Mutating a nanobody against ribonuclease VapC

The target was the bacterial ribonuclease VapC: MKYVLDTNACIRILKGDAPSMLRKIVCVSTDNVIIPAIVRFELYYGAYKRSRSAETLNKLNDFLETFEHADMDSRVGEIAGKLRADLERKGQPVGPYDLLIGATAISLGCILITHNKREFSRIDNLVVEDWEE

The starting binder was a nanobody (VHH): QVQLVESGGGLVQAGGSLRLSCAASGYNVKFASAGWYRQAPGKERELVAGINNNLGLTYYADSVKGRFTISRDNAKNTVYLQMNSLKPEDTAVYYCAAVVRGASDARYWGQGTQVTVSS

Here is the predicted structure of the unmutated complex.
């Protein structure tokens, strides 16, 4: 079973202060855990915005090297475009970065790990788990 | 073929110590996550300690924090559970488990070793 992490899940692992998250992540092989390019972008933005310290960036780089990553390709673009149009017709829009994260998980056939099940549950064909519950 | 063989269980008085060993074959413990689970009669199997070598992370259940230590010896391809200050409530069958990189998300189990803590 393969997993995609959203940005907040990555932050919780990096902080190390969520026991239920740690219990789950220590039990999986890291080659089954995927970080989308959009999540990578958000993590670097946070690091550069907050302090830009070499220690913070080195910790983030080590974290990102541990897991697999997924680029945004044309298939993710098509899935995301369809999802956005469908959700707008239903009056249930999802934030654009969250939409791209969900589309990546769908494209890869992965379970999305997120604490924001309320928003991501609006996306059809997306399987989500909350490892902070 | 992956195999996990636990040893080091037995009978010990409360306040005593035991070290459990999990000898692994068919994979390299350096590149895997490992866990120690326990199951008391009539209870569900629970994770008491875990180590993910790739992440440099460890986990301990609240009931064993400060008393149990998980570790590994890569040269011996072995995972250990050091159990100190044992209590009668620690009485259970202890199982070693591993998740191996590249082998899907399947968890491999040993056959278990009995730990009995007498008052």
């Amino acid at each position: 079973m393969k997993y995609v992490l959203d940005t907040n899940a990555c932050i919780r692992i990096l902080k190390g202060d969520a026991p239920s998250m740690l219990r789950k992540i220590v039990c999986v092989s890291t080659d089954n855990v995927i970080i989308p390019a959009i999540v990578r972008f958000e993590l670097y933005y946070g690091a550069y915005k907050r302090s830009r310290s070499a220690e913070t960036l080195n910790k983030l780089n080590d974290f990102l090297e541990t897991f697999e990553h997924a680029d945004m390709d044309s298939r993710v673009g098509e899935i995301a475009g369809k999802l956005r149009a469908d959700l707008e017709r239903k009056g249930q829009p999802v934030g654009p970065y969250d939409l791209l994260i969900g589309a990546t998980a769908i494209s890869l056939g992965c379970i999305l790990i997120t604490h924001n099940k309320r928003e991501f549950s609006r996306i059809d064909n997306l399987v989500v788990e909350d490892w902070e519950e | 073929q992956v195999q996990l063989v636990e040893s080091g269980g037995g009978l010990v008085q409360a306040g005593g110590s035991l070290r459990l060993s999990c000898a692994a074959s068919g994979y390299n413990v350096k590149f895997a996550s490992a866990g120690w689970y326990r199951q008391a009669p009539g209870k569900e199997r629970e994770l008491v300690a875990g180590i993910n070598n790739n992440l440099g992370l460890t986990y301990y259940a609240d009931s064993v924090k400060g008393r149990f230590t998980i570790s590994r010896d890569n040269a011996k391809n072995t995972v250990y559970l050091q159990m100190n200050s044992l209590k009668p409530e620690d009485t259970a069958v202890y199982y070693c488990a591993a998740v191996v990189r590249g082998a899907s998300d399947a968890r491999y189990w040993g056959q278990g070793t009995q730990v009995t803590v007498s008052s």

Residues were numbered sequentially along each chain, not by an antibody scheme. The site on the target combined a largely nonpolar helical surface, including Leu22, Ile25 and Val26, with a more polar loop running from Val28 to Asn32. The binder's CDR2 lay against the helical surface, its CDR3 met the loop, and its CDR1 residue Ser33 hydrogen-bonded to the backbone of target Val26.

All structures and binding effects described here came from a prediction model, and none from a laboratory measurement. Each round mutated the best design so far, called the reference, and was compared with it.

Round 1 introduced p.Leu57Ile in CDR2, where the leucine rested against target Leu22. The mutation appeared to have no effect on predicted binding and was not kept. Isoleucine held on to Leu22 and also reached target Val26, suggesting that either aliphatic shape suited this greasy patch.

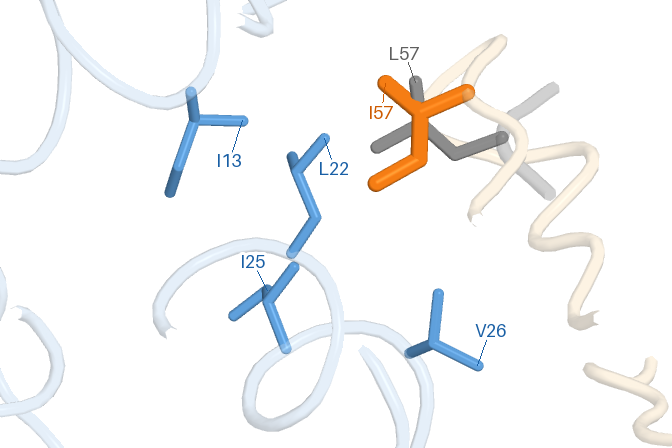
The p.Leu57Ile mutation near target Leu22 and Val26, with the old side chain gray, the new one orange and target residues blue. These views use one predicted model apiece and draw its polar contacts as dashes; the text follows the consensus of the predictions, so the two can differ.

Round 2 tried p.Tyr59Arg, replacing a CDR2 ring that lay against target Arg23. This change in the binder weakened predicted binding. The model could not place the variant reliably, so its contacts were unknown. Losing the ring and bringing a positive charge near Arg23 were both plausible costs.

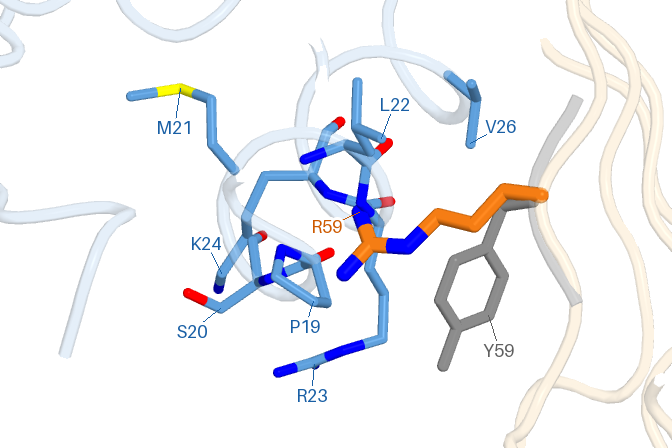
The p.Tyr59Arg variant laid onto the reference pose, near target Pro19, Leu22, Arg23 and Val26.

Round 3 changed the same tyrosine, still against target Arg23, with p.Tyr59His. With this mutation, recognition of the target was expected to deteriorate, and again no dependable pose emerged. Histidine is mostly neutral, so charge repulsion could hardly explain both results. More likely, the position needed tyrosine's broad aromatic face.

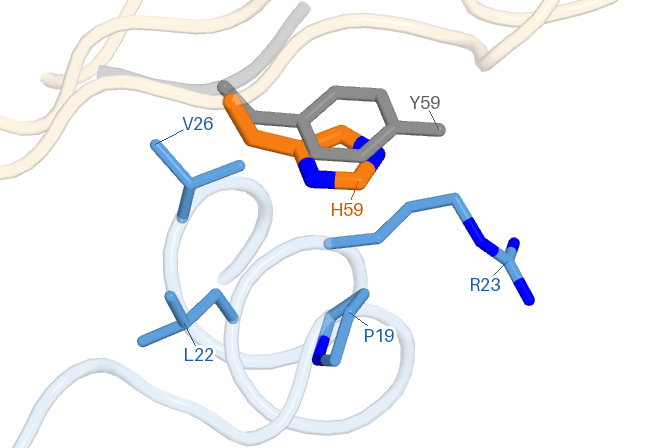
The p.Tyr59His mutation near target Pro19, Leu22, Arg23 and Val26.

Round 4 made p.Gly50Ile at a CDR2 position that only grazed target Val26. Against the target, it made for a worse binder in the prediction, with an uncertain placement. Glycine's lack of a side chain may have left room for Val26 that a branched residue took away.

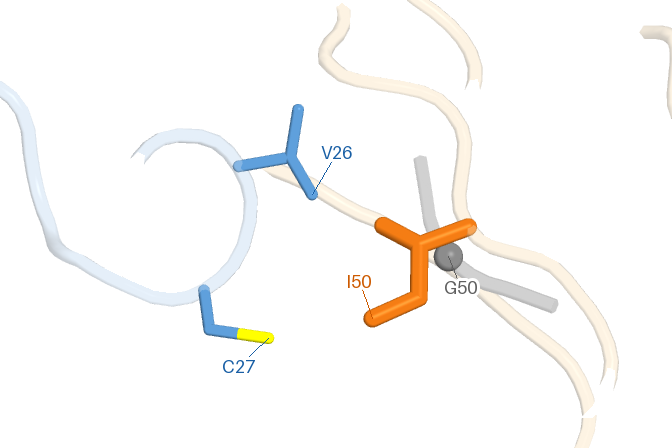
The p.Gly50Ile mutation near target Val26 and Cys27.

Round 5 tested p.Asp105Ser in CDR3, where the aspartate brushed target Met1 and Asn32. The mutation left the modelled binder about as potent as the reference, which remained the starting design. Serine made only faint contact with Asn32, so the negative charge seemed to have contributed little.

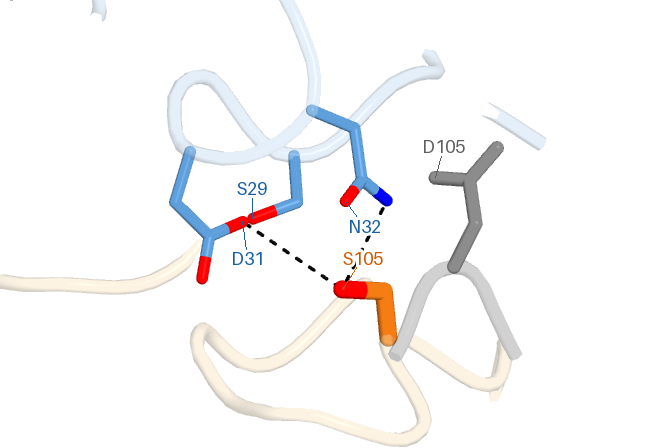
The p.Asp105Ser mutation near target Ser29, Asp31 and Asn32, with the old binder laid onto the new pose.

Round 6 combined p.Tyr59Arg/p.Arg107Tyr. The tyrosine had leaned on target Arg23, while the CDR3 arginine had scarcely reached target Cys27. The pair appeared to impair predicted binding and gave no trustworthy pose. Arginine at position 59 had already fared poorly alone, and the second mutation, whose own effect was unknown, did not rescue it.

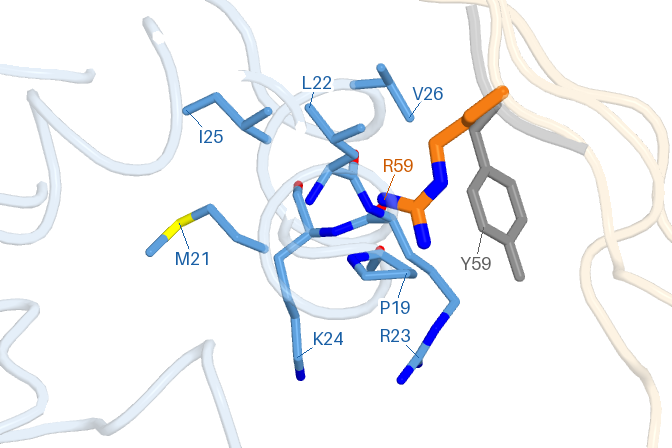
The p.Tyr59Arg mutation near target Leu22, Arg23 and Val26, with the variant laid onto the reference pose.

Round 7 paired p.Asn54Gly/p.Asp105Asn. The CDR2 asparagine lightly touched target Thr30 and Thr66, and the aspartate lightly touched target Met1 and Asn32. Together the mutations greatly strengthened predicted binding, and this design became the reference.

Gly54 stayed at the margin, but Asn105 hydrogen-bonded to target Asn32 and the backbone of Met1. Elsewhere, binder Ser33 gained a hydrogen bond to the target's Val28 backbone and binder Asn53 bonded to target Thr30, while binder Leu55 lost target Phe67. An amide can donate hydrogen bonds where a carboxylate cannot, and it may have reached partners that serine was too short to engage. Glycine may also have eased the CDR2 turn. Neither mutation was tested alone, so the credit belonged to the pair.

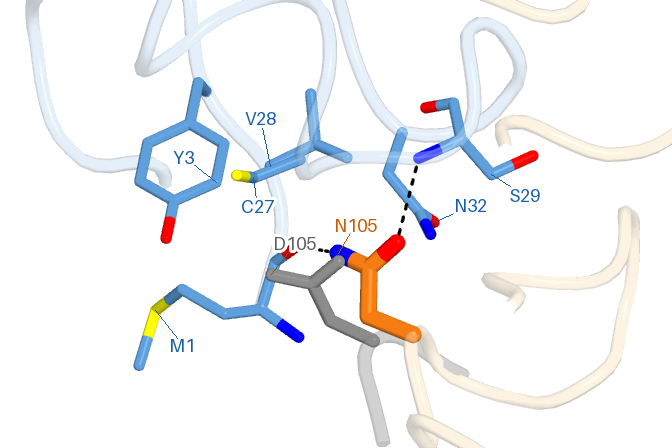
The p.Asp105Asn mutation near target Met1, Tyr3 and Asn32.

Round 8 introduced p.Gly102Arg in CDR3, where the glycine backbone hydrogen-bonded to target Asp31. Recognition of the target was predicted to deteriorate sharply. Yet arginine kept that bond and added a salt bridge to Asp31, so the contacts did not explain the loss. Perhaps the loop needed glycine's backbone freedom more than an extra ion pair.

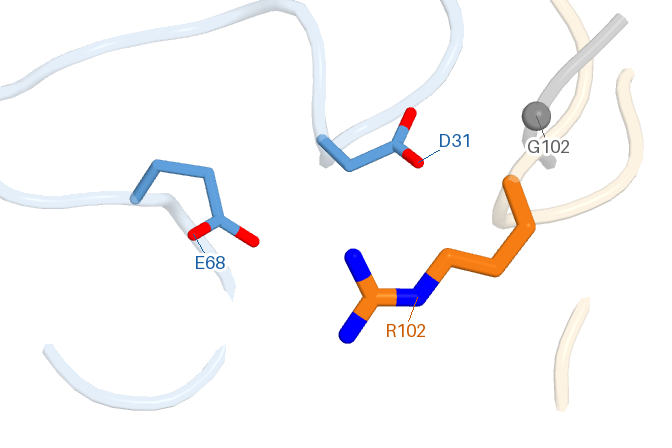
The p.Gly102Arg mutation near target Asp31 and Glu68.

Round 9 tried p.Val99Ile/p.Gly102Arg. The CDR3 valine sat against target Val28 and Ser29, and the glycine backbone bonded to target Asp31. The combination made for a much worse binder in the model. Ile99 extended its packing to target Cys27, and Arg102 kept the backbone bond, but the salt bridge to Asp31 came from binder Arg101. Binder Asn53 lost its bond to the target's Thr30 backbone. Replacing Gly102 was the likeliest cause, given round 8, and the isoleucine could not be judged separately.

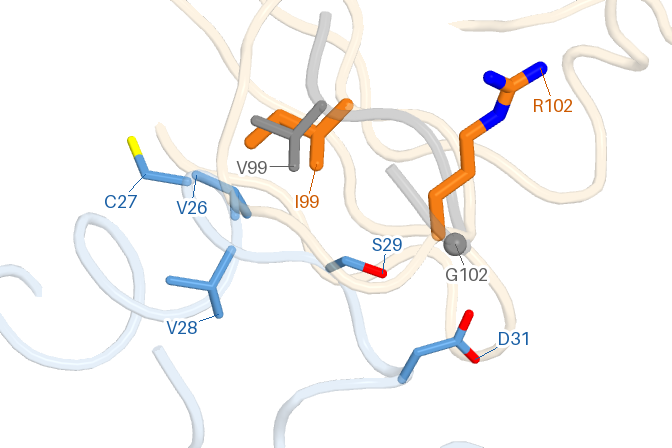
The p.Val99Ile/p.Gly102Arg mutations near target Cys27, Val28, Ser29 and Asp31.

Round 10 made p.Asn53Ile, replacing a CDR2 residue that packed against target Thr30 and hydrogen-bonded to its side chain and backbone. The prediction suggested a more potent binder, and the mutation was carried into the reference.

Isoleucine itself had no lasting contact with the target. However, binder Asn52 gained hydrogen bonds to the backbone of target Ile25 and Val28, and binder Ala32 settled against target Ser29. Binder Val99 lost target Val28 and Ser29, and binder Leu55 lost target Asp62. Giving up the bonds to Thr30 may have let CDR2 sit more favorably along the target's backbone.

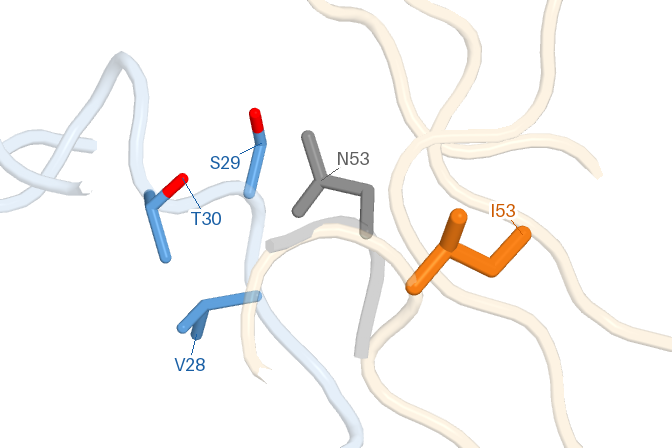
The p.Asn53Ile mutation near target Val28, Ser29 and Thr30.

Round 11 tested p.Ile51Trp at a CDR2 residue in only slight contact with target Val26. It appeared to impair predicted binding severely, and the model found no convincing pose. This position usually points into a nanobody's core, so the bulky indole may have distorted the base of the loop.

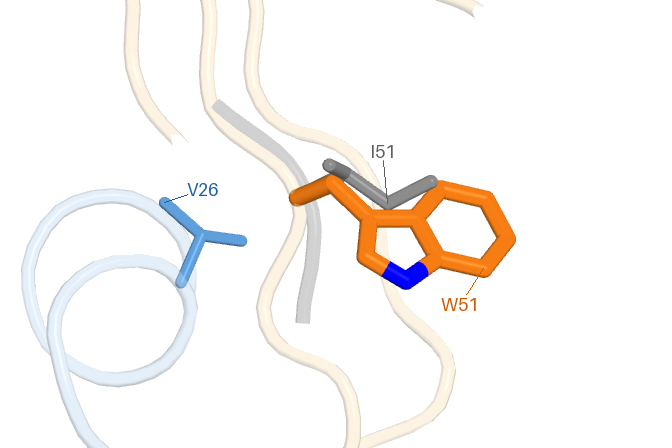
The p.Ile51Trp variant laid onto the reference pose, near target Val26.

Round 12 combined p.Asn52Met/p.Leu55Gly in CDR2. The asparagine bonded to the backbone of target Ile25 and Val28 and rested on Val26, while the leucine nestled among target Ile25, Thr30, Thr66 and Phe67. The double change weakened predicted binding by a wide margin. Met52 packed against Ile25, Val26 and Phe67 but lacked the hydrogen bonds, and Gly55 made no sustained contact. Binder Leu57 also moved from target Leu22 to Ile13. Either the lost polar anchor or the lost nonpolar bulk could have been responsible.

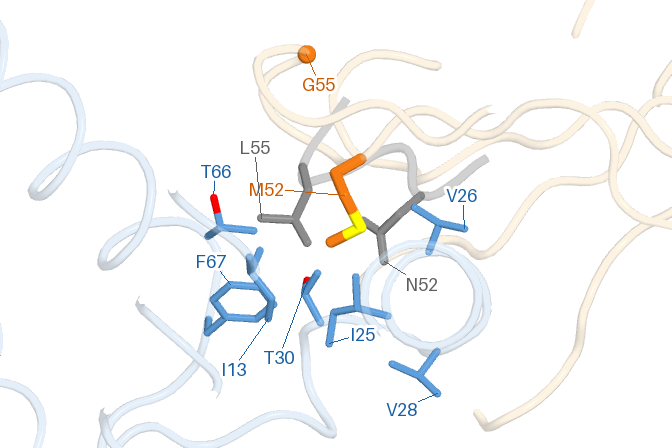
The p.Asn52Met/p.Leu55Gly mutations near target Ile25, Val26, Val28, Thr66 and Phe67.

Round 13 paired p.Ser33Tyr/p.Gly50Leu. In this reference the serine lightly contacted target Val26, Cys27 and Val28, and the glycine skimmed Val26. With both replaced, recognition was expected to deteriorate greatly, and no pose could be trusted. Crowding around Val26 was a reasonable inference, consistent with round 4, although the blame could not be divided.

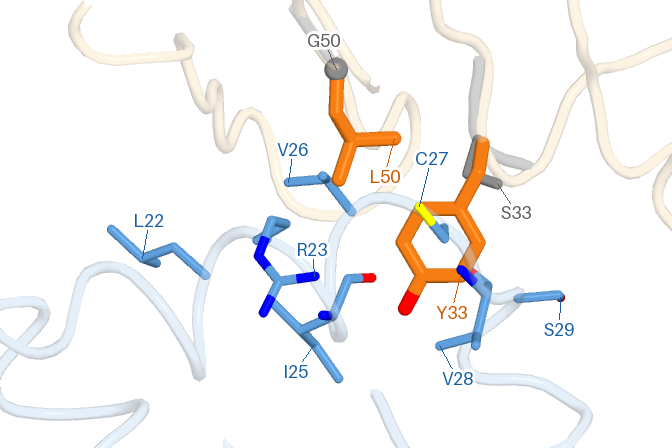
The p.Ser33Tyr/p.Gly50Leu variant laid onto the reference pose, near target Val26, Cys27 and Val28.

Round 14 changed that serine alone, beside target Val26 to Val28, with p.Ser33Asn. The mutation made for a far worse predicted binder. Asparagine packed against Val26 and bonded to the Val28 backbone, and binder Val99 regained target Ser29, but binder Leu55 lost target Ile25. These contacts did not clearly account for so large a drop. Even modest extra bulk may have nudged the partners apart.

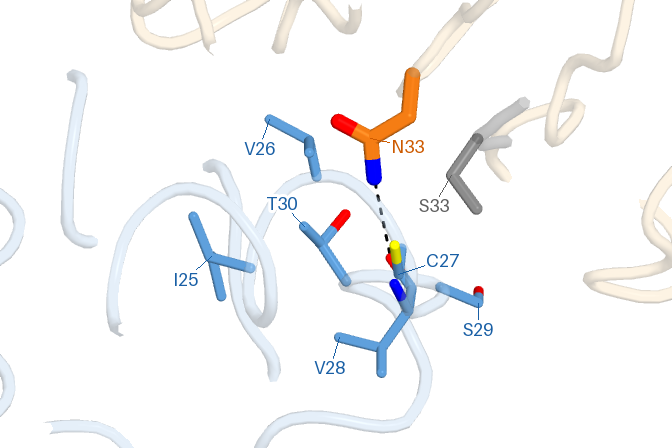
The p.Ser33Asn mutation near target Ile25, Val26, Cys27 and Val28.

Round 15 isolated p.Leu55Gly, removing the side chain that contacted target Ile25, Thr30, Thr66 and Phe67. The modelled binder was much less potent than the reference. Glycine kept no stable contact, and the pose shifted. Binder Leu57 picked up target Ile13 and Phe63, while binder Asn52 lost its bond to target Ile25 and its packing on Val26. The leucine therefore seemed to anchor CDR2, and its removal could by itself have explained round 12.

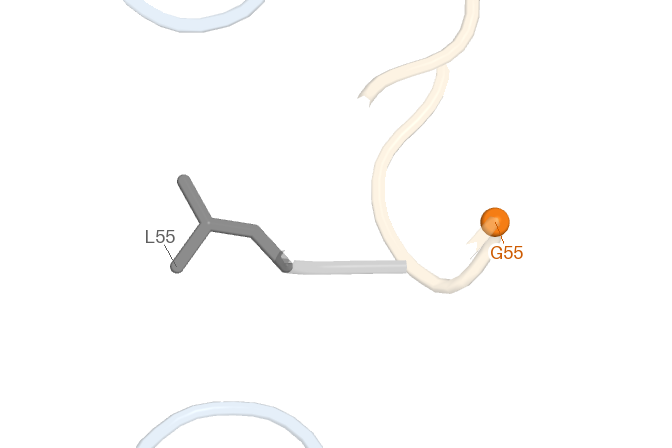
The p.Leu55Gly mutation with the old binder laid onto the new pose, and no target residue close enough to draw.

Round 16 introduced p.Phe31Leu at a CDR1 position with no persistent target contact. It appeared to improve predicted binding and was kept. Leucine did not engage the target either, but binder Val99 returned to target Ser29 and the Gly102 backbone bonded to target Asp31, while binder Arg107 lost a bond to the target's Cys27 backbone. Any benefit was presumably indirect, perhaps through the way CDR1 supported neighboring loops.

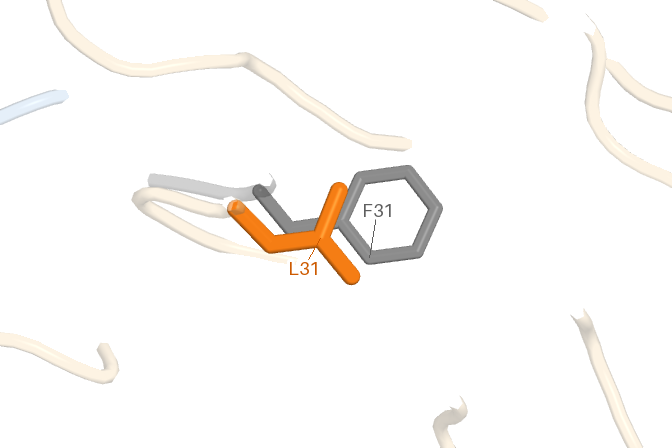
The p.Phe31Leu mutation, with no target residue close enough to draw.

The best design overall carried p.Phe31Leu/p.Asn53Ile/p.Asn54Gly/p.Asp105Asn. It had a confidently modelled interface and was predicted to bind far better than the starting nanobody.

Its sequence was: QVQLVESGGGLVQAGGSLRLSCAASGYNVKLASAGWYRQAPGKERELVAGINIGLGLTYYADSVKGRFTISRDNAKNTVYLQMNSLKPEDTAVYYCAAVVRGASNARYWGQGTQVTVSS

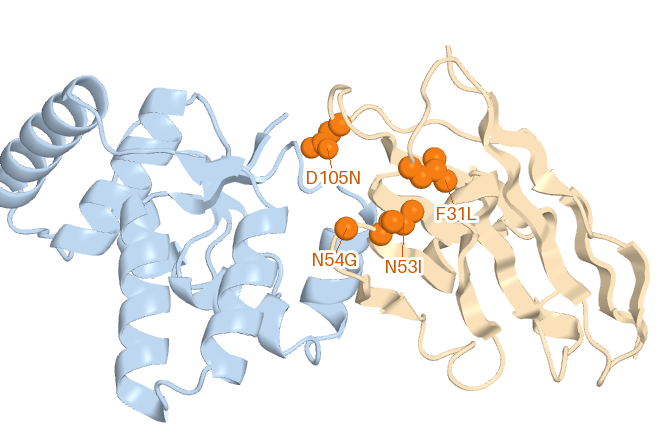
The whole final complex, with the target pale blue, the binder pale orange and side chains that differ from the start as orange spheres.

On the target's helical surface, the predictions favored nonpolar packing. Binder Leu55 filled the patch formed by target Ile25, Thr30, Phe63, Thr66 and Phe67. Leucine or isoleucine at binder position 57 covered target Leu22, and the binder's Tyr59 ring spanned target Pro19, Leu22, Arg23 and Val26.

Along the target's exposed backbone and loop, they favored compact hydrogen-bonding groups. Binder Ser33 and Asn52 bonded to the backbone of target Ile25, Val26 and Val28 between them, while binder Ala32 and Val99 rested on target Ser29. In CDR3, Arg101 and the Gly102 backbone held target Asp31, the Ala103 backbone met target Asn32, and the Asn105 amide, which arrived together with Gly54, engaged target Met1 and Asn32. Aliphatic residues were preferred at binder positions 31 and 53 despite making no steady contact.

The predictions disfavored added bulk at binder positions 33, 50 and 51, arginine in place of Gly102, arginine or histidine in place of Tyr59, and removal of the Leu55 side chain. A new hydrogen bond or salt bridge was not enough by itself to improve predicted binding.